# Tuning a minibinder against nitrogen regulatory protein P-II

The surface this binder covered on nitrogen regulatory protein P-II was mostly β-strand, a mix of aromatic and basic side chains with a helical stretch and loops alongside. All the structures and binding outcomes here came from computational prediction, and none was measured.

Target sequence: MAQMRTITAFIRPQQCDQVKLVLVQLGIIDITLSDVKGFGRQQGSLQQYRGSDAEIRLHRKLKVEVKVDEEMVAPVVEKITFAARTGQVGDGKIFVSPLQKVVQVRTGEERVELA

Starting binder, 64 residues: MKKYSYDARIPFDATDEQTNELIELLLNAKRKYKREEELAKALRRAKEIIIEKYGINPDVYLLN

Predicted starting complex, target first:
């Protein structure tokens, strides 16, 4: 049984089309997109929250979530990285996490990660 | 002394109240806990508090 992973990428909204394109080219069509705001990266960002400005700035990001087989993780992460990269601070991050169980709502069918 | 960082995301439509409460929980956790295990636990608890209180699900990750 193939092991599944969730890939969660937080990217600049301006890179959305490029990232969607590479995912579709890899055959990944079940893509979840949502708008988020981010804070608290390194110590500096939290220190600015308590600084003289007394204002923290939240950076809008696009959250891109896909589920892939383990063997696809490396190529997907690589393609998202290149498509989302500008070279500037704030390009974002990609997190890879286990996917323990999938349940089809229509049928109740389950896929469960083997222990 | 090892320094830890973290990333946090909250839904874009979260209110200032919801957002500021998460920020304060994370600031308090980082200020109070210096060990990785304790900080990770506190970050999970902060997330649970926001879910429980407001029904929204932030993304919180410990970076090392």
């Amino acid at each position: 049984m193939a092991q599944m992973r969730t890939i969660t990428a937080f990217i600049r909204p301006q890179q959305c089309d490029q990232v969607k394109l590479v995912l579709v080219q890899l055959g990944i069509i079940d893509i979840t997109l949502s708008d988020v705001k981010g804070f608290g990266r390194q110590q500096g960002s939290l220190q600015q929250y308590r600084g003289s400005d007394a204002e923290i700035r939240l950076h809008r990001k696009l959250k891109v979530e896909v589920k892939v087989d383990e063997e696809m993780v490396a190529p997907v992460v690589e393609k998202i990285t290149f498509a989302a990269r500008t070279g500037q601070v704030g390009d974002g991050k990609i997190f890879v996490s286990p996917l323990q169980k999938v349940v089809q709502v229509r049928t109740g069918e389950e896929r469960v990660e083997l222990a | 002394m090892k320094k830890y960082s973290y990333d946090a995301r909250i839904p874009f439509d979260a209110t200032d109240e919801q957002t500021n409460e998460l920020i304060e929980l994370l600031l308090n956790a980082k200020r109070k806990y210096k060990r990785e295990e304790e900080l990770a636990k506190a970050l999970r608890r902060a997330k649970e508090i926001i879910i429980e209180k407001y029904g929204i699900n932030p993304d919180v990750y410990l970076l090392n």

The binder's first strand paired with the target strand around Lys37 and Phe39. Its first helix also lay against Phe39, while its second strand reached the target's Phe10, Lys63 and Phe95. Each mutant was made from, and compared with, the best design so far, which I call the working design.

## 1. Ile10→Arg

Here's my read on Ile10→Arg: probably a large loss in predicted affinity. Ile10, on the first strand, had rested against target Lys37 and shared a backbone hydrogen bond with it. The mutant could not be placed reliably, plausibly because arginine put a positive charge beside that lysine.

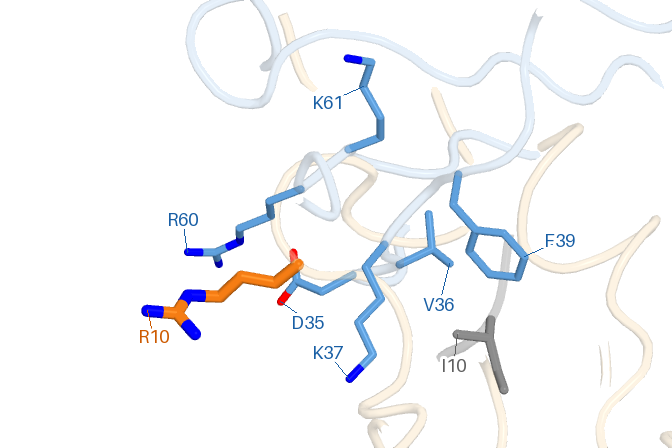
Ile10→Arg overlaid on the earlier pose near target Lys37 and Phe39, with the old side chain gray, the new one orange and target residues blue. Each close-up shows one of several predicted models, with close polar atoms joined by dashes; the text goes by what most predictions agree on, which may be fewer bonds.

## 2. Ala8→Asp

The modelled affinity of Ala8→Asp, set against the working design, came out far behind. Ala8 had paired its backbone with target Phe39 and packed against it. No dependable complex emerged, and I suspect the cost of burying a carboxylate beside the ring.

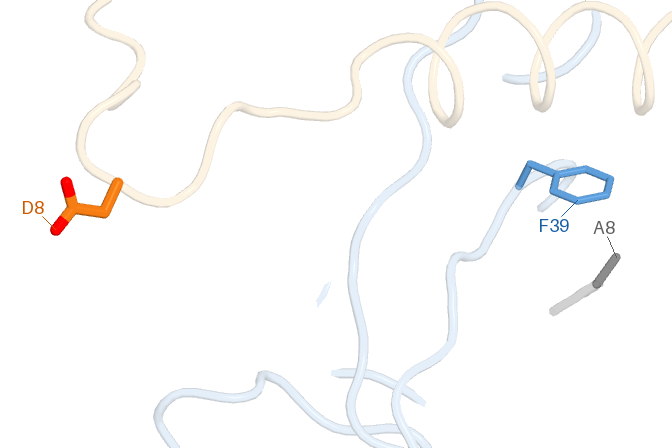
Ala8→Asp on the earlier pose, beside target Phe39.

## 3. Ser5→Val

What Ser5→Val did to predicted binding was leave it about as it was. On the first strand, serine had only grazed target Arg41, whereas valine packed against it. The added contact brought no clear benefit, so serine stayed.

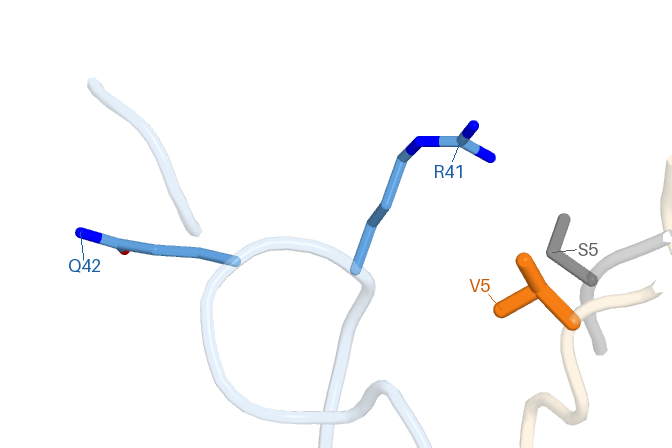
Ser5→Val with target Arg41 and Gln42.

## 4. Ile10→Glu

Ile10→Glu was predicted to be very detrimental to binding. An acid might seem a good partner for target Lys37, but the binding mode became uncertain. Since both charges failed here, isoleucine's nonpolar contact with the lysine, or its preference for strands, probably mattered more.

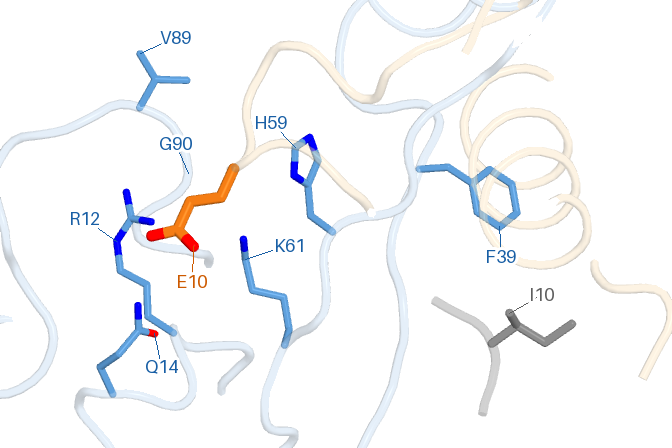
Ile10→Glu on the earlier pose, with target residues including Arg12, Phe39 and Lys61.

## 5. Asp7→Ala

My read on Asp7→Ala: a large drop in expected affinity. From the first strand, Asp7 had formed a salt bridge with target Lys93 and touched Phe95. Alanine cannot make that ion pair, which may be why no convincing arrangement was found.

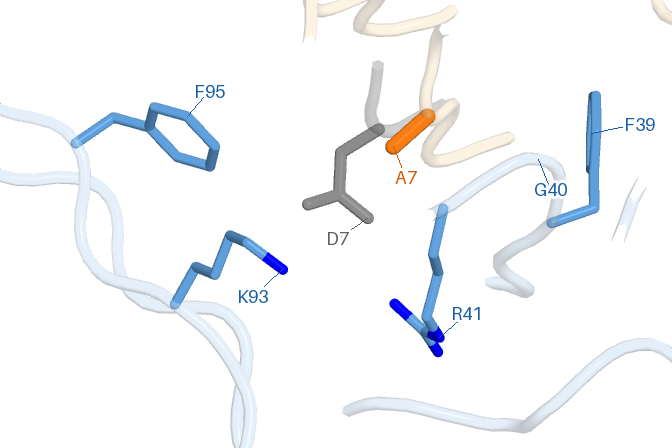
Asp7→Ala on the earlier pose, near target Lys93 and Phe95.

## 6. Leu22→Pro

In computed affinity, Leu22→Pro trailed the working design by a wide margin. Leu22 had leaned on target Phe39 from the first helix, and the mutant had no well-defined placement. Proline lacks the amide hydrogen a helix needs, so the fold itself may have suffered.

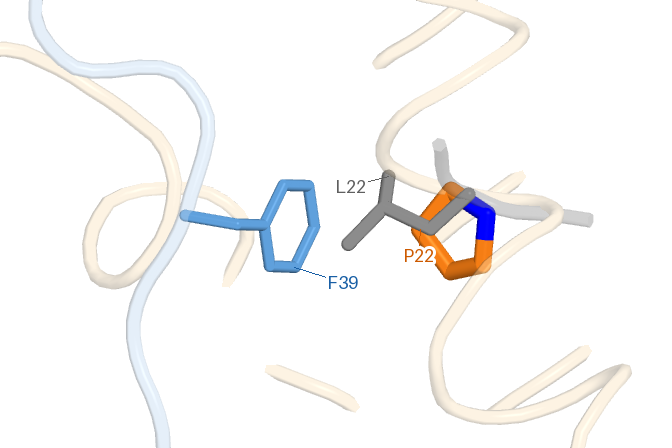
Leu22→Pro on the earlier pose, next to target Phe39.

## 7. Pro11→Leu

What Pro11→Leu did to modelled binding was weaken it sharply. Pro11, at the end of the first strand, had merely brushed target Asp35, Val36 and Lys37, so contacts don't explain why the complex became doubtful. Perhaps its rigid ring positioned the neighbouring binder residue, Phe12.

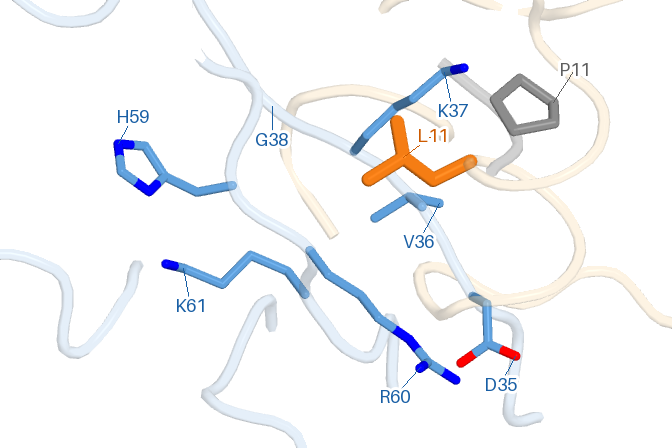
Pro11→Leu on the earlier pose, alongside target Asp35, Val36 and Lys37.

## 8. Ala8→Leu

Ala8→Leu was expected to be highly detrimental relative to the working design. Alanine's contact with target Phe39 gave way to an unresolved interface. Leucine usually suits an aromatic neighbour, so I infer that it lacked room.

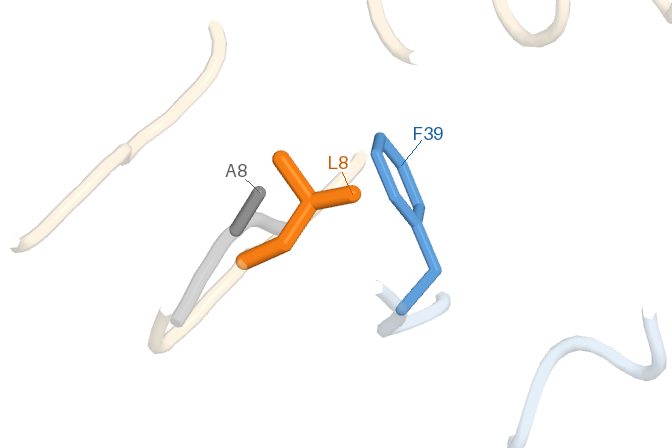
Ala8→Leu on the earlier pose, by target Phe39.

## 9. Tyr6→Gln

Here's my read on Tyr6→Gln: probably a steep loss in computed affinity. Tyr6 had reached from the first strand to target Leu46, and the mutant gave no trustworthy complex. Glutamine may have surrendered that hydrophobic contact without gaining anything in this background.

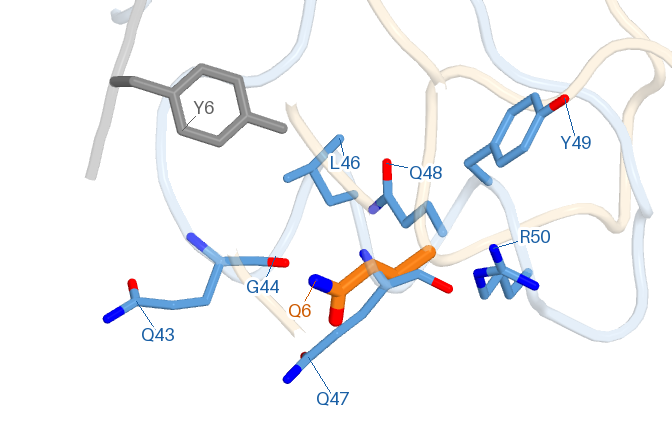
Tyr6→Gln on the earlier pose, near target Gln43, Leu46 and Tyr49.

## 10. Tyr6→Thr

The predicted affinity of Tyr6→Thr came out about even. Position 6 exchanged packing on target Leu46 for a backbone hydrogen bond with Arg41, while binder Phe12 stopped packing against target Lys37. The aromatic ring was therefore dispensable, perhaps because strand-friendly threonine extended the pairing. Tyrosine stayed in the working design.

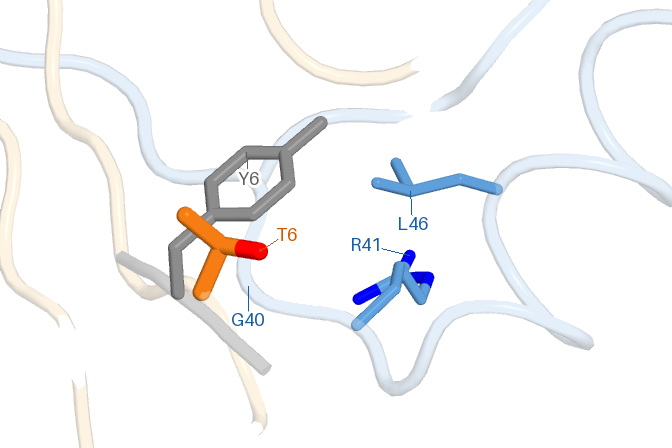
Tyr6→Thr with target Gly40, Arg41 and Leu46.

## 11. Ala8→Lys

What Ala8→Lys did to expected binding was weaken it greatly. Where alanine had fitted against target Phe39, lysine left the binder's position in doubt. Acidic, hydrophobic and basic replacements had now all failed, pointing to size as the shared problem.

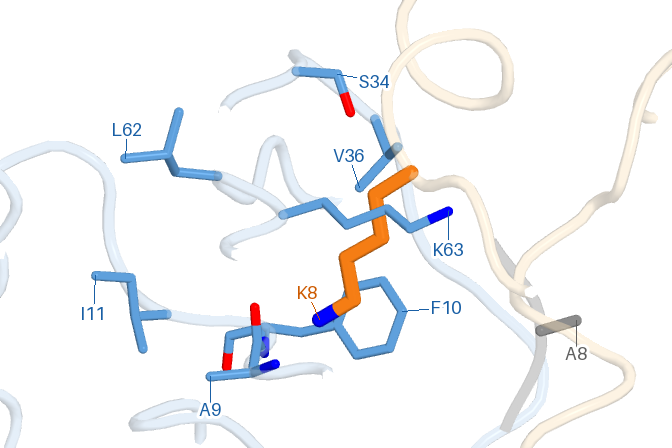
Ala8→Lys on the earlier pose, with target residues including Phe10, Val36 and Lys63.

## 12. Lys30→Leu

Lys30→Leu was predicted to be beneficial and was carried forward. Lysine, on the first helix, had made no lasting target contact. Leucine nestled against target Arg41, Gln43 and Leu46, and its backbone hydrogen-bonded to Gln43. Binder Tyr4 also gained packing and backbone hydrogen bonds with that glutamine. Removing a positive charge near Arg41 and adding nonpolar surface plausibly let this end of the interface close.

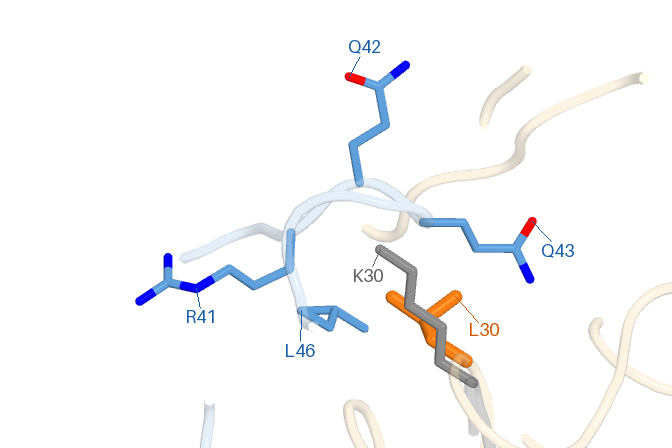
Lys30→Leu among target Arg41, Gln42, Gln43 and Leu46.

## 13. Leu22→Ser

My read on Leu22→Ser: a heavy loss in modelled affinity against the new working design. Leucine had touched target Phe39, whereas serine yielded no reliable interface. Together with proline, this suggested a need for a helix-compatible hydrophobe, possibly to support the binder's own core.

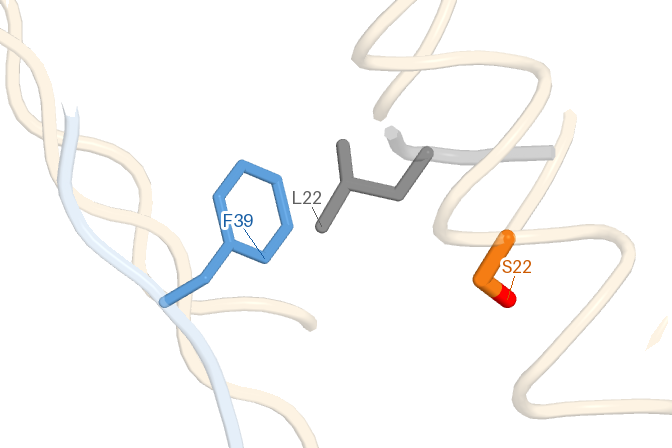
Leu22→Ser beside target Phe39.

## 14. Tyr33→Arg

The computed affinity of Tyr33→Arg fell far behind. Tyr33, in a loop, had hydrogen-bonded to target Gln43 through its backbone, and the mutant could not be docked with confidence. Arginine could offer the same backbone bond, so that contact alone doesn't explain the result.

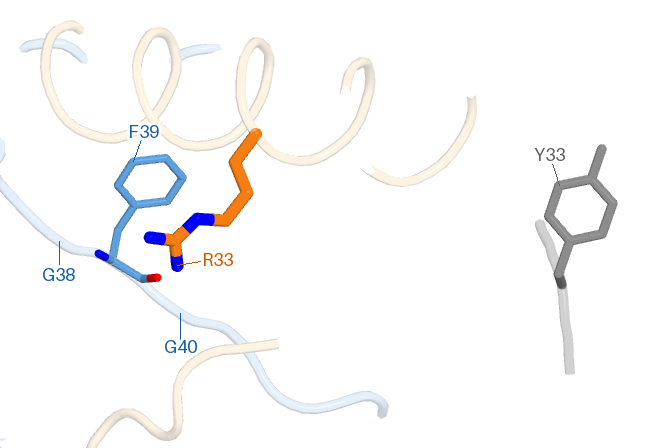
Tyr33→Arg on the earlier pose, with target Gly38, Phe39 and Gly40.

## 15. Tyr6→Ile

What Tyr6→Ile did to predicted binding was strengthen it, and the change was kept. With Leu30 present, Tyr6 had lain against target Phe39, Gly40 and Arg41. Isoleucine retained the Phe39 contact and a backbone hydrogen bond with Arg41, and binder Leu27 gained target Ile56.

However, binder Ala8 and Leu22 lost their packing against Phe39, as did binder Arg9 against target Gly38. The contacts give no clear reason for the gain, though β-branching may have steadied the strand.

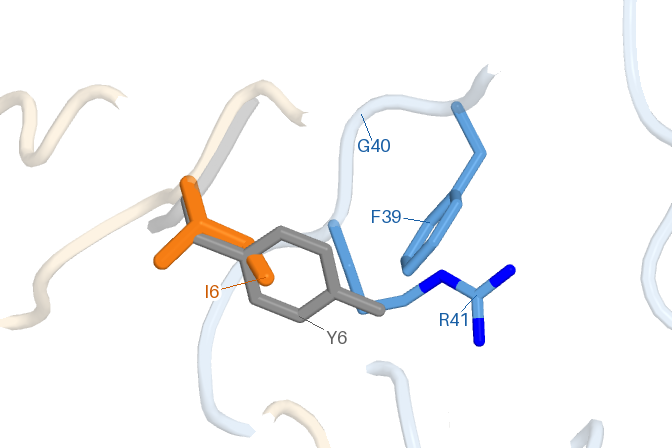
Tyr6→Ile with target Phe39, Gly40 and Arg41.

## 16. Arg9→Tyr

Arg9→Tyr was expected to benefit binding and joined the working design. On the first strand, tyrosine kept arginine's contacts with target Phe10 and Val36 and added Gly38. Binder Ala8 regained its packing on target Phe39, and binder Ile23 met target Ile56. An aromatic ring probably covered the nonpolar patch, left open by glycine, better than a flexible charged chain.

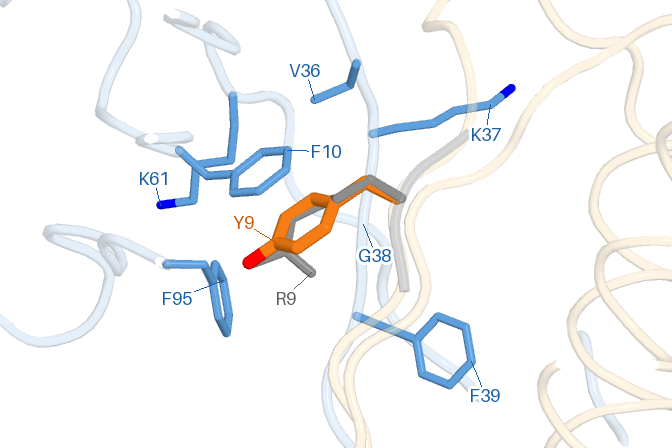
Arg9→Tyr near target Phe10, Val36 and Gly38.

## 17. Arg31→Lys

Here's my read on Arg31→Lys: probably no real difference in predicted affinity. Arginine, on the first helix, had only skimmed target Leu46, and lysine made no persistent contact. Little seemed at stake in this charge-preserving swap, and arginine stayed.

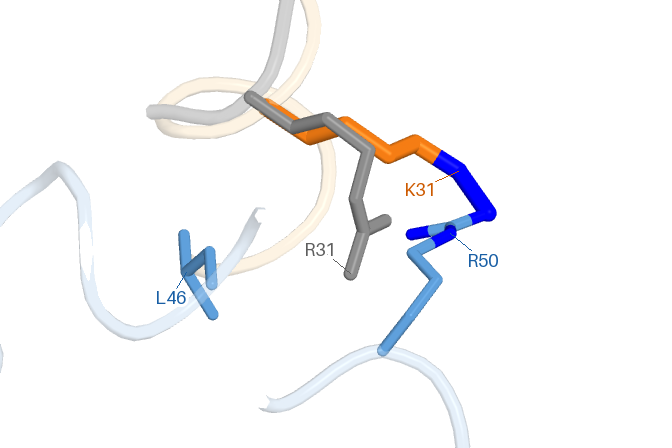
Arg31→Lys with target Leu46 and Arg50.

## 18. Ile6→Gln

The modelled affinity of Ile6→Gln came out roughly level, so isoleucine remained. Glutamine preserved the packing on target Phe39 and the backbone bond with Arg41, while binder Thr19 picked up target Leu58.

Glutamine had fared very badly here in mutant 9. The binder had since acquired Leu30 and Tyr9, which I suspect supported the interface enough to tolerate it.

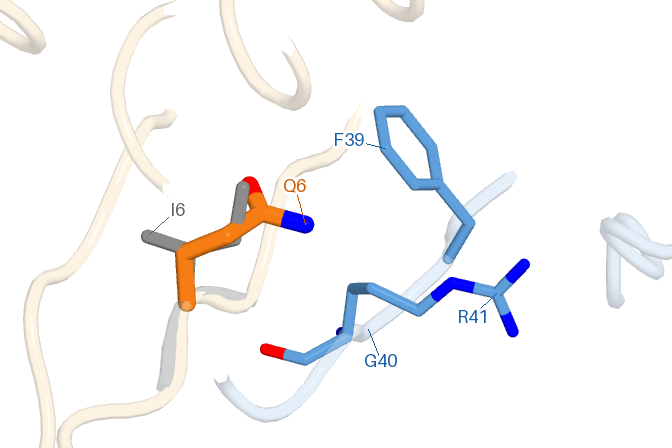
Ile6→Gln alongside target Phe39, Gly40 and Arg41.

## 19. Leu63→Ile

Leu63→Ile left computed binding essentially as it was and was not adopted. Both side chains lay against target Lys93 from the second strand, so that contact apparently accepted either shape.

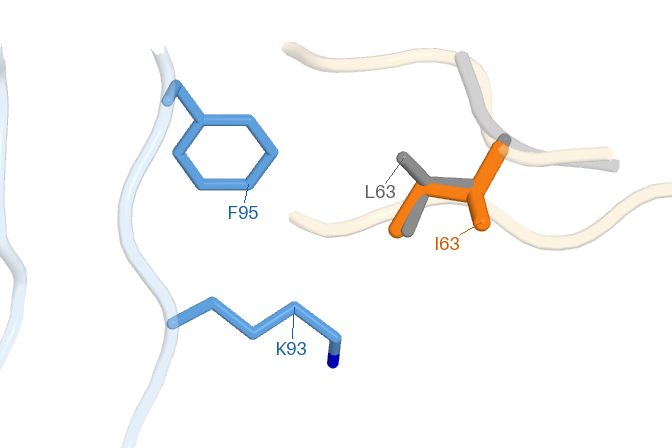
Leu63→Ile near target Lys93 and Phe95.

## What this target wants from a binder

The best design overall was Tyr6→Ile/Arg9→Tyr/Lys30→Leu, predicted to bind far better than the start, with a confidently modelled interface.

Final sequence: MKKYSIDAYIPFDATDEQTNELIELLLNALRKYKREEELAKALRRAKEIIIEKYGINPDVYLLN

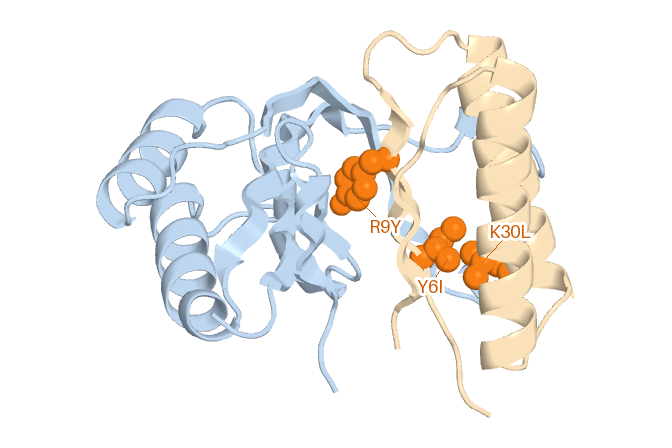
The whole final complex, with the target pale blue, the binder pale orange and side chains that differ from the start as orange spheres.

The predictions favored backbone pairing along the target from Asp35 to Gln43, carried by binder positions 4, 6, 8, 10 and 12. Along that strand they preferred an acid at 7 facing target Lys93, a small alanine at 8 against target Phe39, an aromatic at 9 over target Phe10 and Val36, and a branched hydrophobe at 10 beside target Lys37. Isoleucine suited position 6, though tolerance there depended on the rest of the binder.

On the helix, they favored leucine at 22 and also at 30, where it met target Arg41 and Gln43. Binder Phe12, Ile23, Leu26, Leu27, Asp59 and Tyr61 also lined the interface but were never varied, while positions 5, 31 and 63 each tolerated the change tried.

The predictions argued against enlarging Ala8, putting either charge at 10, removing the acid at 7, placing proline or serine at 22, and swapping Pro11 for leucine or Tyr33 for arginine.